# A nanobody against a four-helix bundle protein

The target was a four-helix bundle protein from the Bacteroidota/Chlorobiota group.

Target sequence: MIKSFKDLDIYQESYALAMEIFRETRQFPKEETFSLTSQIVRASRSVAANISEGWSKRQYEQIFKQQLVNALGSNGEIETWLDFAVDCNYLSKEVHGQLREKNEIVGKKINRLHQNWKNYGK

Starting nanobody, numbered sequentially rather than by an antibody scheme: QLQLVESGGGLVQAGGSMRLSCAASRNIIDYDMGWHRQAPGKQRELVAKIGYIVIKYADSVKGRFTISRDNTKNTVYLQMNSLKVEDTAVYYCAAIDPFDYKGYWGQGTQVTVSS

Computed backbone of the complex, before any changes:
């Protein structure tokens, strides 16, 4: 039933999280434009991008799994950048908590796919 | 082996409200959960879908139906407001594995909207 990477739950969820993060960065100070803002936006978008790239290569099991590892790496970066954002008072504790929890669930979903992927019809 | 049990269906007058519940036999936080319905003589159609972040509705129910989940109770709800006769159907809870899209389905609960 999956016709495109866009049908994947982990793609849809990581994309939505990246958009939420992007919207929150609009309030970050201009001093961060080429530092914290660029890093968290890059990392959050990279999660979805690695999923779509990996899906395109999924017939090669190890290549697909490597792309999921890359997505997990970017997922981990987001946690660090969110922590900096709240500690710098760019995010409220409430918004930070919401984004952190969403990021954690996205990471768990990617990890499950990585652990369970089989090459069905290589 | 995930099992889903729907409850809350029955007879309701047009314009009324009804809440469906779907109890899962284990933790569903990682599953793509949803409600589908099948009216007599029609194909089963998606009504609402809920992931952790993303919620989607069929156009025919937007603004009237609300899907929600309580992960501490492993339960998904469908609040149906402003019910119409065309909402009459068997409503099925679905849990879809987000990785291979294999589906788990409940037995269905009948919703009948009378004019």
């Amino acid at each position: 039933m999956i016709k495109s990477f866009k049908d994947l739950d982990i793609y849809q969820e990581s994309y939505a999280l990246a958009m939420e993060i992007f919207r929150e960065t609009r309030q970050f100070p201009k001093e961060e434009t080429f530092s914290l803002t660029s890093q968290i936006v890059r990392a959050s978008r990279s999660v979805a991008a690695n999923i779509s790239e990996g899906w395109s290569k999924r017939q090669y099991e190890q290549i697909f799994k490597q792309q999921l590892v890359n997505a997990l790496g970017s997922n981990g970066e987001i946690e660090t950048w969110l922590d900096f954002a709240v500690d710098c008072n760019y995010l409220s504790k409430e918004v930070h908590g919401q984004l952190r929890e969403k990021n954690e669930i996205v990471g768990k979903k990617i990890n499950r796919l990585h652990q369970n992927w089989k090459n069905y019809g290589k | 082996q995930l099992q889903l049990v729907e409850s809350g269906g029955g007879l309701v007058q047009a314009g009324g409200s009804m809440r469906l519940s779907c109890a899962a036999s284990r933790n569903i936080i990682d599953y793509d959960m949803g409600w589908h319905r099948q009216a007599p003589g029609k194909q089963r159609e998606l009504v609402a879908k809920i992931g952790y972040i993303v919620i989607k509705y069929a156009d025919s129910v937007k603004g009237r139906f609300t899907i929600s989940r309580d992960n501490t109770k492993n339960t998904v709800y469908l609040q149906m407001n402003s019910l119409k006769v065309e909402d009459t159907a068997v409503y099925y809870c679905a849990a879809i594995d987000p990785f291979d899209y294999k589906g788990y389905w409940g037995q269905g609960t009948q919703v009948t909207v009378s004019s």

All structures and changes in binding described here were computed predictions, not laboratory measurements.

## CDR3 and the target surface around Arg112

The first variant changed binder phenylalanine 99 to aspartate. The ring had rested against target Lys109, Arg112 and Leu113. Predicted affinity hardly moved, and the starting design remained the incumbent. Asp99 formed a salt bridge with target Arg112 and a hydrogen bond to Asn116, so polar contacts may have compensated for the lost packing.

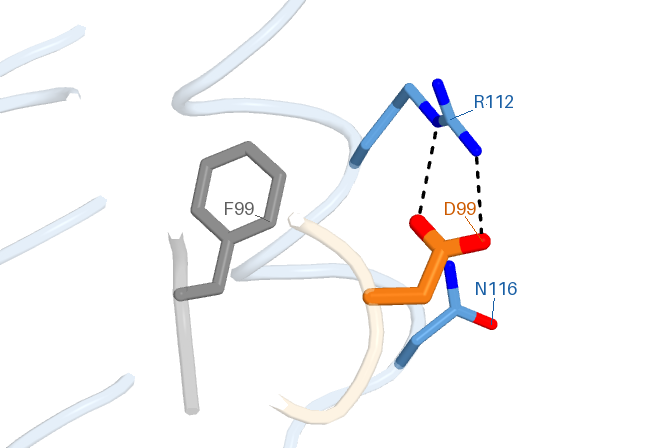
Phenylalanine 99 to aspartate, with the old binder laid onto the new pose, the old side chain gray, the new one orange, and target Arg112 and Asn116 blue. Each close-up shows one of several predicted models, with close polar atoms joined by dashes; a bond that most other predictions lack is treated as absent in the text.

Binder proline 98, which touched target Asp9, was changed to lysine. This variant was predicted to bind far more weakly and could not be placed reliably on the target. Although lysine could in principle pair with aspartate, the loop may have depended on proline's rigidity.

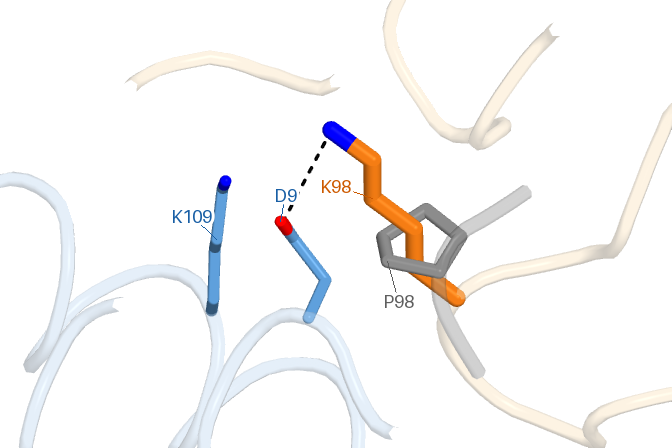
Proline 98 to lysine, with target Asp9 and Lys109.

Changing binder phenylalanine 99 to glycine removed the side chain that met target Lys109, Arg112 and Leu113. Predicted affinity rose sharply, and this became the incumbent. Gly99 only grazed the target, but binder Pro98 shifted from target Asp9 to Lys109 and Arg112. Glycine's small size or backbone freedom probably let the loop settle in a way that neither phenylalanine nor aspartate allowed.

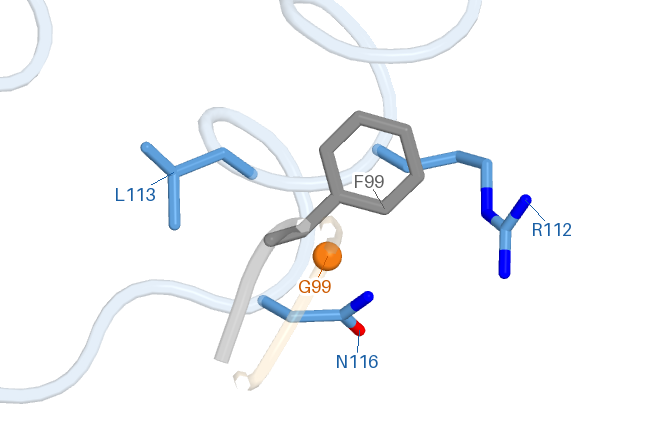
Phenylalanine 99 to glycine, with the old binder laid onto the new pose beside target Arg112, Leu113 and Asn116.

## CDR2 and the target surface around Glu13

Binder tyrosine 52 was changed to arginine. The tyrosine had lain against target Glu101, Lys102 and Ile105, hydrogen bonding to Glu101 and, through its backbone, to Glu13. The variant came out far behind in the prediction, with no dependable pose. Despite the nearby glutamates, a flexible cation was apparently a poor replacement for a ring beside target Lys102 and Ile105.

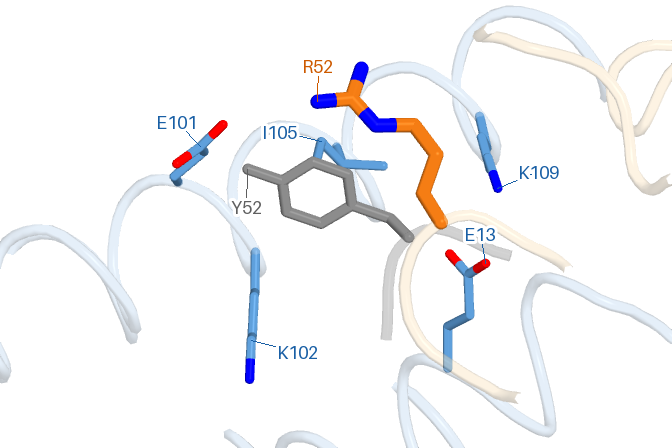
Tyrosine 52 to arginine, with target Glu13, Glu101, Lys102 and Ile105.

The next substitution was binder isoleucine 53 to glycine. Isoleucine had nestled among target Glu13, Ala16, Leu17 and Lys102, its backbone hydrogen bonded to Glu13. Predicted binding was much worse, and the binder's placement became uncertain. Glycine probably both removed hydrophobic packing and loosened that backbone.

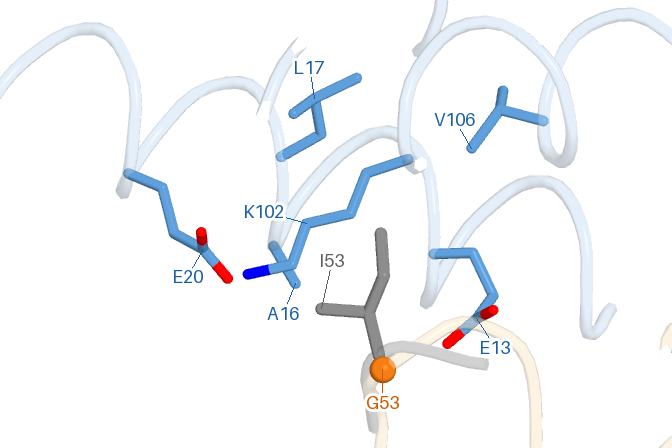
Isoleucine 53 to glycine, laid onto the earlier design's pose, with target Glu13, Ala16, Leu17 and Lys102.

One variant combined binder tyrosine 52 to asparagine with isoleucine 53 to valine, altering both residues that gripped target Glu13 and Lys102. Predicted affinity fell steeply, and no clear pose emerged. The smaller side chains may have left this surface underfilled, though their effects could not be separated.

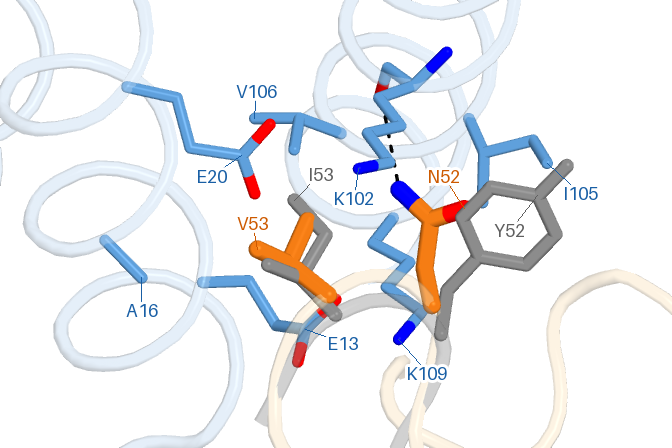
Tyrosine 52 to asparagine and isoleucine 53 to valine, with target Glu13, Ala16, Lys102 and Ile105.

## Contacts across the three loops

Binder glycine 99 was returned to phenylalanine, alongside tyrosine 101 to aspartate. Gly99 had made little contact, whereas Tyr101 had leaned on target Ile2, Leu8 and Leu113 and hydrogen bonded to the backbone of Asp9. The pair was predicted to bind far worse, without a trustworthy pose. Phe99 was already known to be costly, and a charge in that hydrophobic patch plausibly added to the loss.

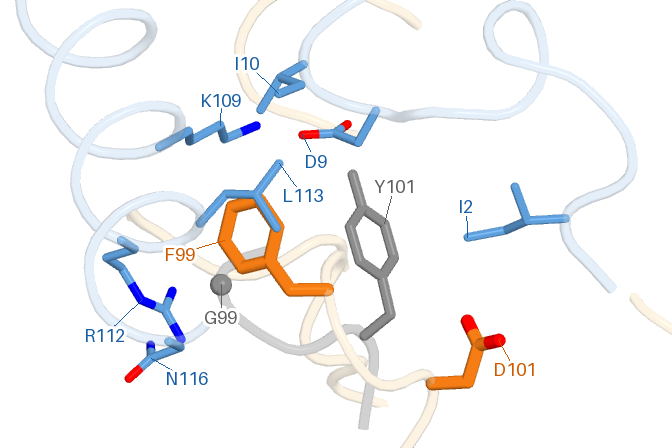
Glycine 99 to phenylalanine and tyrosine 101 to aspartate, with target Ile2, Asp9, Arg112 and Leu113.

In CDR1, binder aspartate 30 was changed to tryptophan. The aspartate had touched target Lys109 and formed a salt bridge with Arg112. The prediction was essentially level, so the incumbent stayed. Trp30 lay against target Lys108 instead, suggesting that new packing roughly offset the lost charge pair.

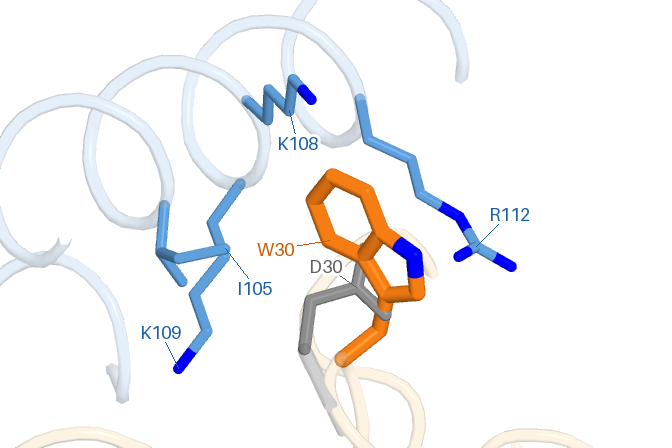
Aspartate 30 to tryptophan, with target Lys108, Lys109 and Arg112.

Binder tyrosine 52 to asparagine was then paired with glycine 99 to phenylalanine. Tyr52 had covered target Glu101, Lys102 and Ile105, while Gly99 had merely brushed the surface near Arg112. This variant was predicted to bind much more weakly and had no reliable placement. Since the starting design had a defined interface even with Phe99, losing the tyrosine probably contributed.

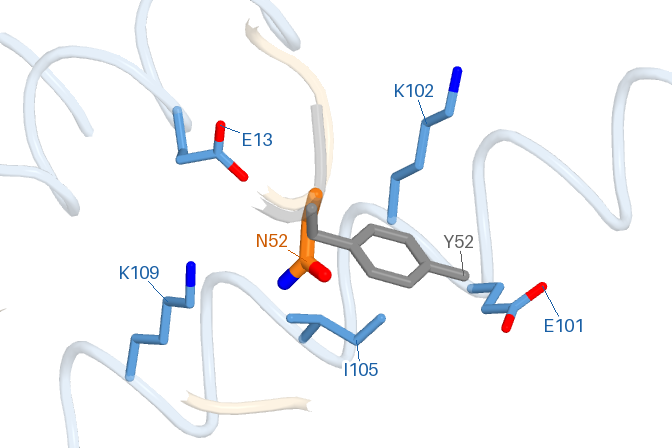
Tyrosine 52 to asparagine, with target Glu13, Glu101, Lys102 and Ile105.

Another variant joined binder tyrosine 31 to phenylalanine with valine 54 to threonine. Tyr31 had scarcely reached target Arg112, and Val54 had sat against Gln12 and Glu13, with a backbone hydrogen bond to the latter. Predicted affinity was about unchanged, and neither substitution was kept. Phe31 stayed peripheral, while Thr54 preserved valine's contacts and added a hydrogen bond to target Glu13. That bond may only have replaced one with water.

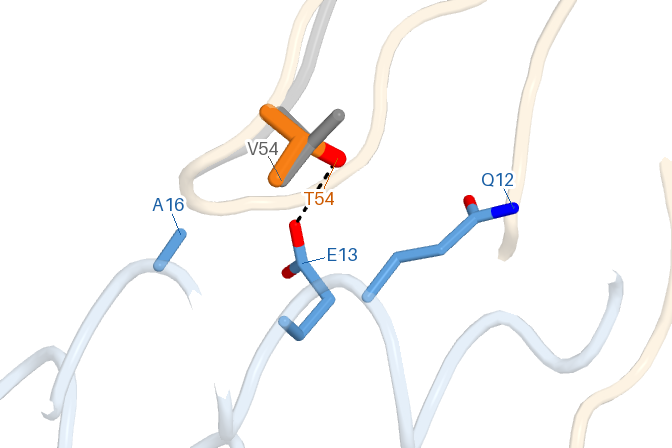
Valine 54 to threonine, with target Gln12, Glu13 and Ala16.

Binder lysine 56 was changed to tyrosine, together with tyrosine 101 to tryptophan. Lys56 had just skimmed target Gln12, and Tyr101 had occupied the patch of Ile2, Leu8 and Leu113. The variant came out behind in the prediction. Tyr56 found no lasting contact, while Trp101 reached target Trp55 and Tyr120 but lost Leu8 and the hydrogen bond to Asp9. The larger ring may have fitted less well, although neither substitution was tested alone.

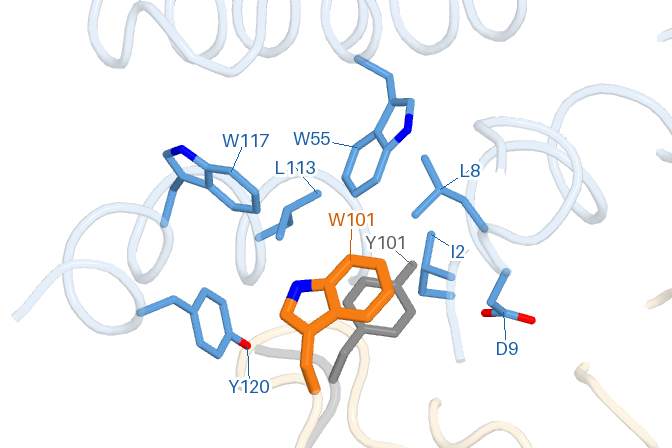
Tyrosine 101 to tryptophan, with target Ile2, Leu8, Trp55, Leu113 and Tyr120.

## CDR1 and CDR2 around target Ile105

Binder aspartate 30, still touching target Lys109 and paired with Arg112, was changed to phenylalanine. The variant was predicted to bind more tightly and became the incumbent, retaining Gly99. Phe30 lay across target Ile105, Lys108 and Arg112. Lysine and arginine have long hydrocarbon stems, and covering these together with Ile105, which tryptophan had not engaged, probably outweighed the salt bridge.

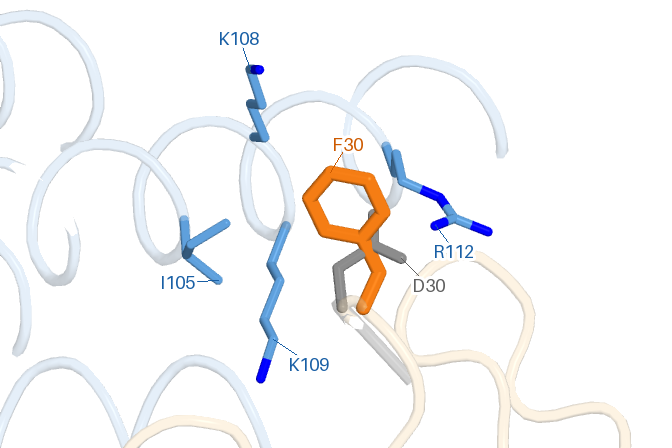
Aspartate 30 to phenylalanine, with target Ile105, Lys108, Lys109 and Arg112.

Binder tyrosine 52 to methionine replaced the ring that met target Glu101, Lys102 and Ile105. Predicted affinity fell. Met52 kept those neighbors and the backbone bond to target Glu13, but lacked the hydrogen bond to Glu101. The retained packing may explain why the loss was milder than with arginine.

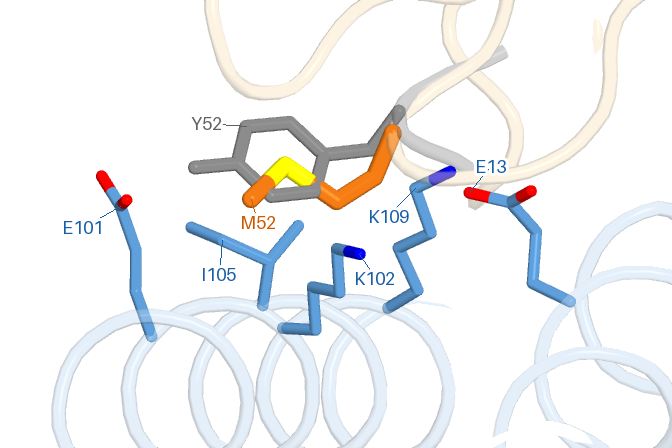
Tyrosine 52 to methionine, with target Glu13, Glu101, Lys102 and Ile105.

Binder phenylalanine 30 to methionine was combined with tyrosine 52 to tryptophan. Both old rings had contacted target Ile105, with Phe30 also meeting Lys108 and Arg112. The variant roughly tied in the prediction and was not carried forward. Met30 touched target Lys108, Lys109 and Arg112, while Trp52 kept tyrosine's packing without the Glu101 hydrogen bond. Unless Met30 masked a loss, an aromatic ring at 52 may have mattered more than that bond.

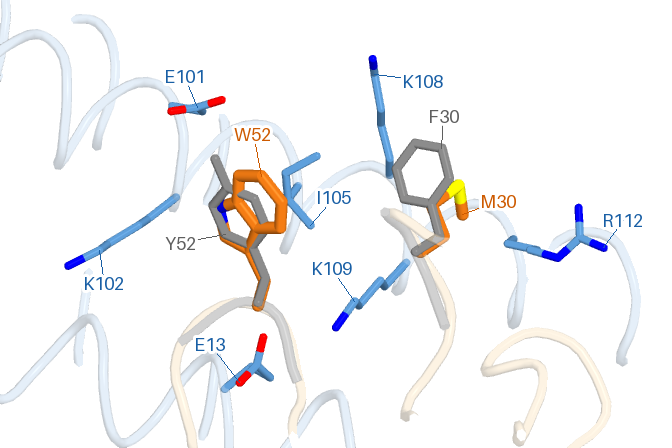
Phenylalanine 30 to methionine and tyrosine 52 to tryptophan, with target Glu101, Ile105, Lys108 and Arg112.

Next came binder aspartate 32 to glycine with tyrosine 52 to lysine. Asp32 had sat against the similarly charged target Asp9, and Tyr52 against Glu101, Lys102 and Ile105. Predicted binding was far weaker, and the pose was unresolved. The result echoed arginine at 52, though added flexibility from Gly32 could also have been responsible.

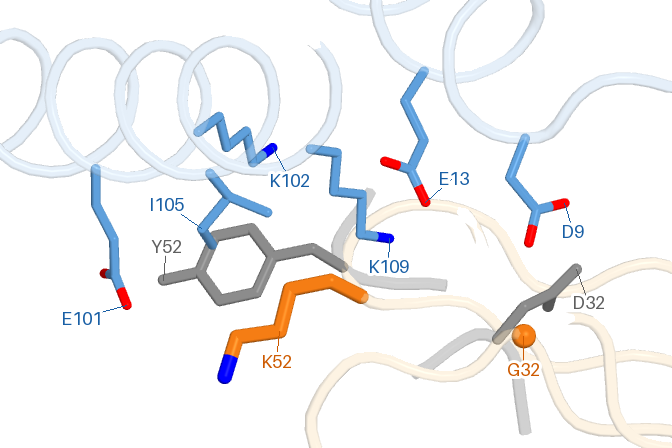
Aspartate 32 to glycine and tyrosine 52 to lysine, with target Asp9, Glu101, Lys102 and Ile105.

Binder phenylalanine 30 was changed to leucine, along with aspartate 32 to glutamate. Phe30 had spanned target Ile105, Lys108 and Arg112, and Asp32 had bordered Asp9. This variant came out ahead in the prediction, and both substitutions were kept. Leu30 met target Ile105, Lys108 and Lys109, while Glu32 remained beside the negative charge of Asp9. Elsewhere, binder Pro98 regained target Arg112, but Ile53 lost target Leu17 and Tyr101 lost its bond to Asp9. These mixed changes did not clearly explain the gain, and neither substitution could be credited alone.

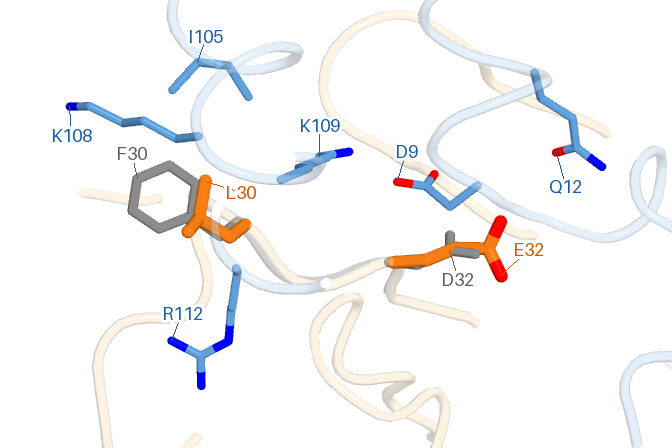
Phenylalanine 30 to leucine and aspartate 32 to glutamate, with target Asp9, Ile105, Lys108 and Lys109.

## The whole interface

That variant was the best overall. It differed from the start by Leu30, Glu32 and Gly99, had a confidently modelled interface, and was predicted to bind far more tightly.

Final sequence: QLQLVESGGGLVQAGGSMRLSCAASRNIILYEMGWHRQAPGKQRELVAKIGYIVIKYADSVKGRFTISRDNTKNTVYLQMNSLKVEDTAVYYCAAIDPGDYKGYWGQGTQVTVSS

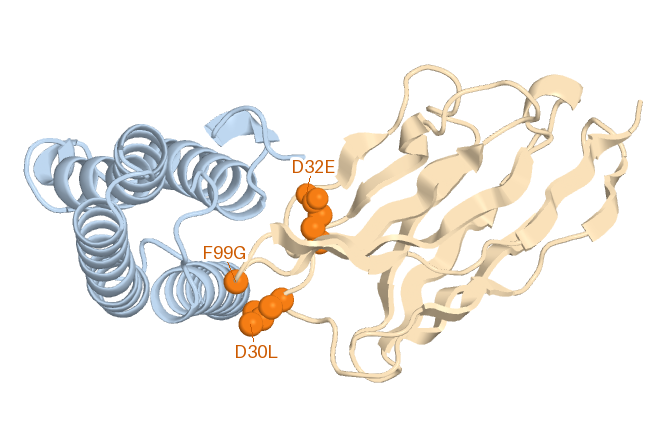
The final complex, with the target pale blue, the binder pale orange, and side chains that differ from the start as orange spheres.

The predictions favored a CDR2 whose backbone at positions 52 to 54 bonded to target Glu13, with an aromatic residue at 52, isoleucine's hydrophobic bulk at 53, and valine or threonine at 54. In CDR3 they favored proline at 98, glycine at 99, and tyrosine at 101 against target Ile2, Leu8 and Leu113. In CDR1 they preferred a hydrophobic residue at 30 that reached target Ile105, either phenylalanine or leucine accompanied by Glu32.

They disfavored lysine at 98, glycine at 53, phenylalanine or aspartate in place of Gly99, and every variant that removed the ring at 52 or replaced Tyr101. Although this target surface was rich in charges, predicted binding generally benefited more from well-fitted nonpolar contacts than from additional charge pairs.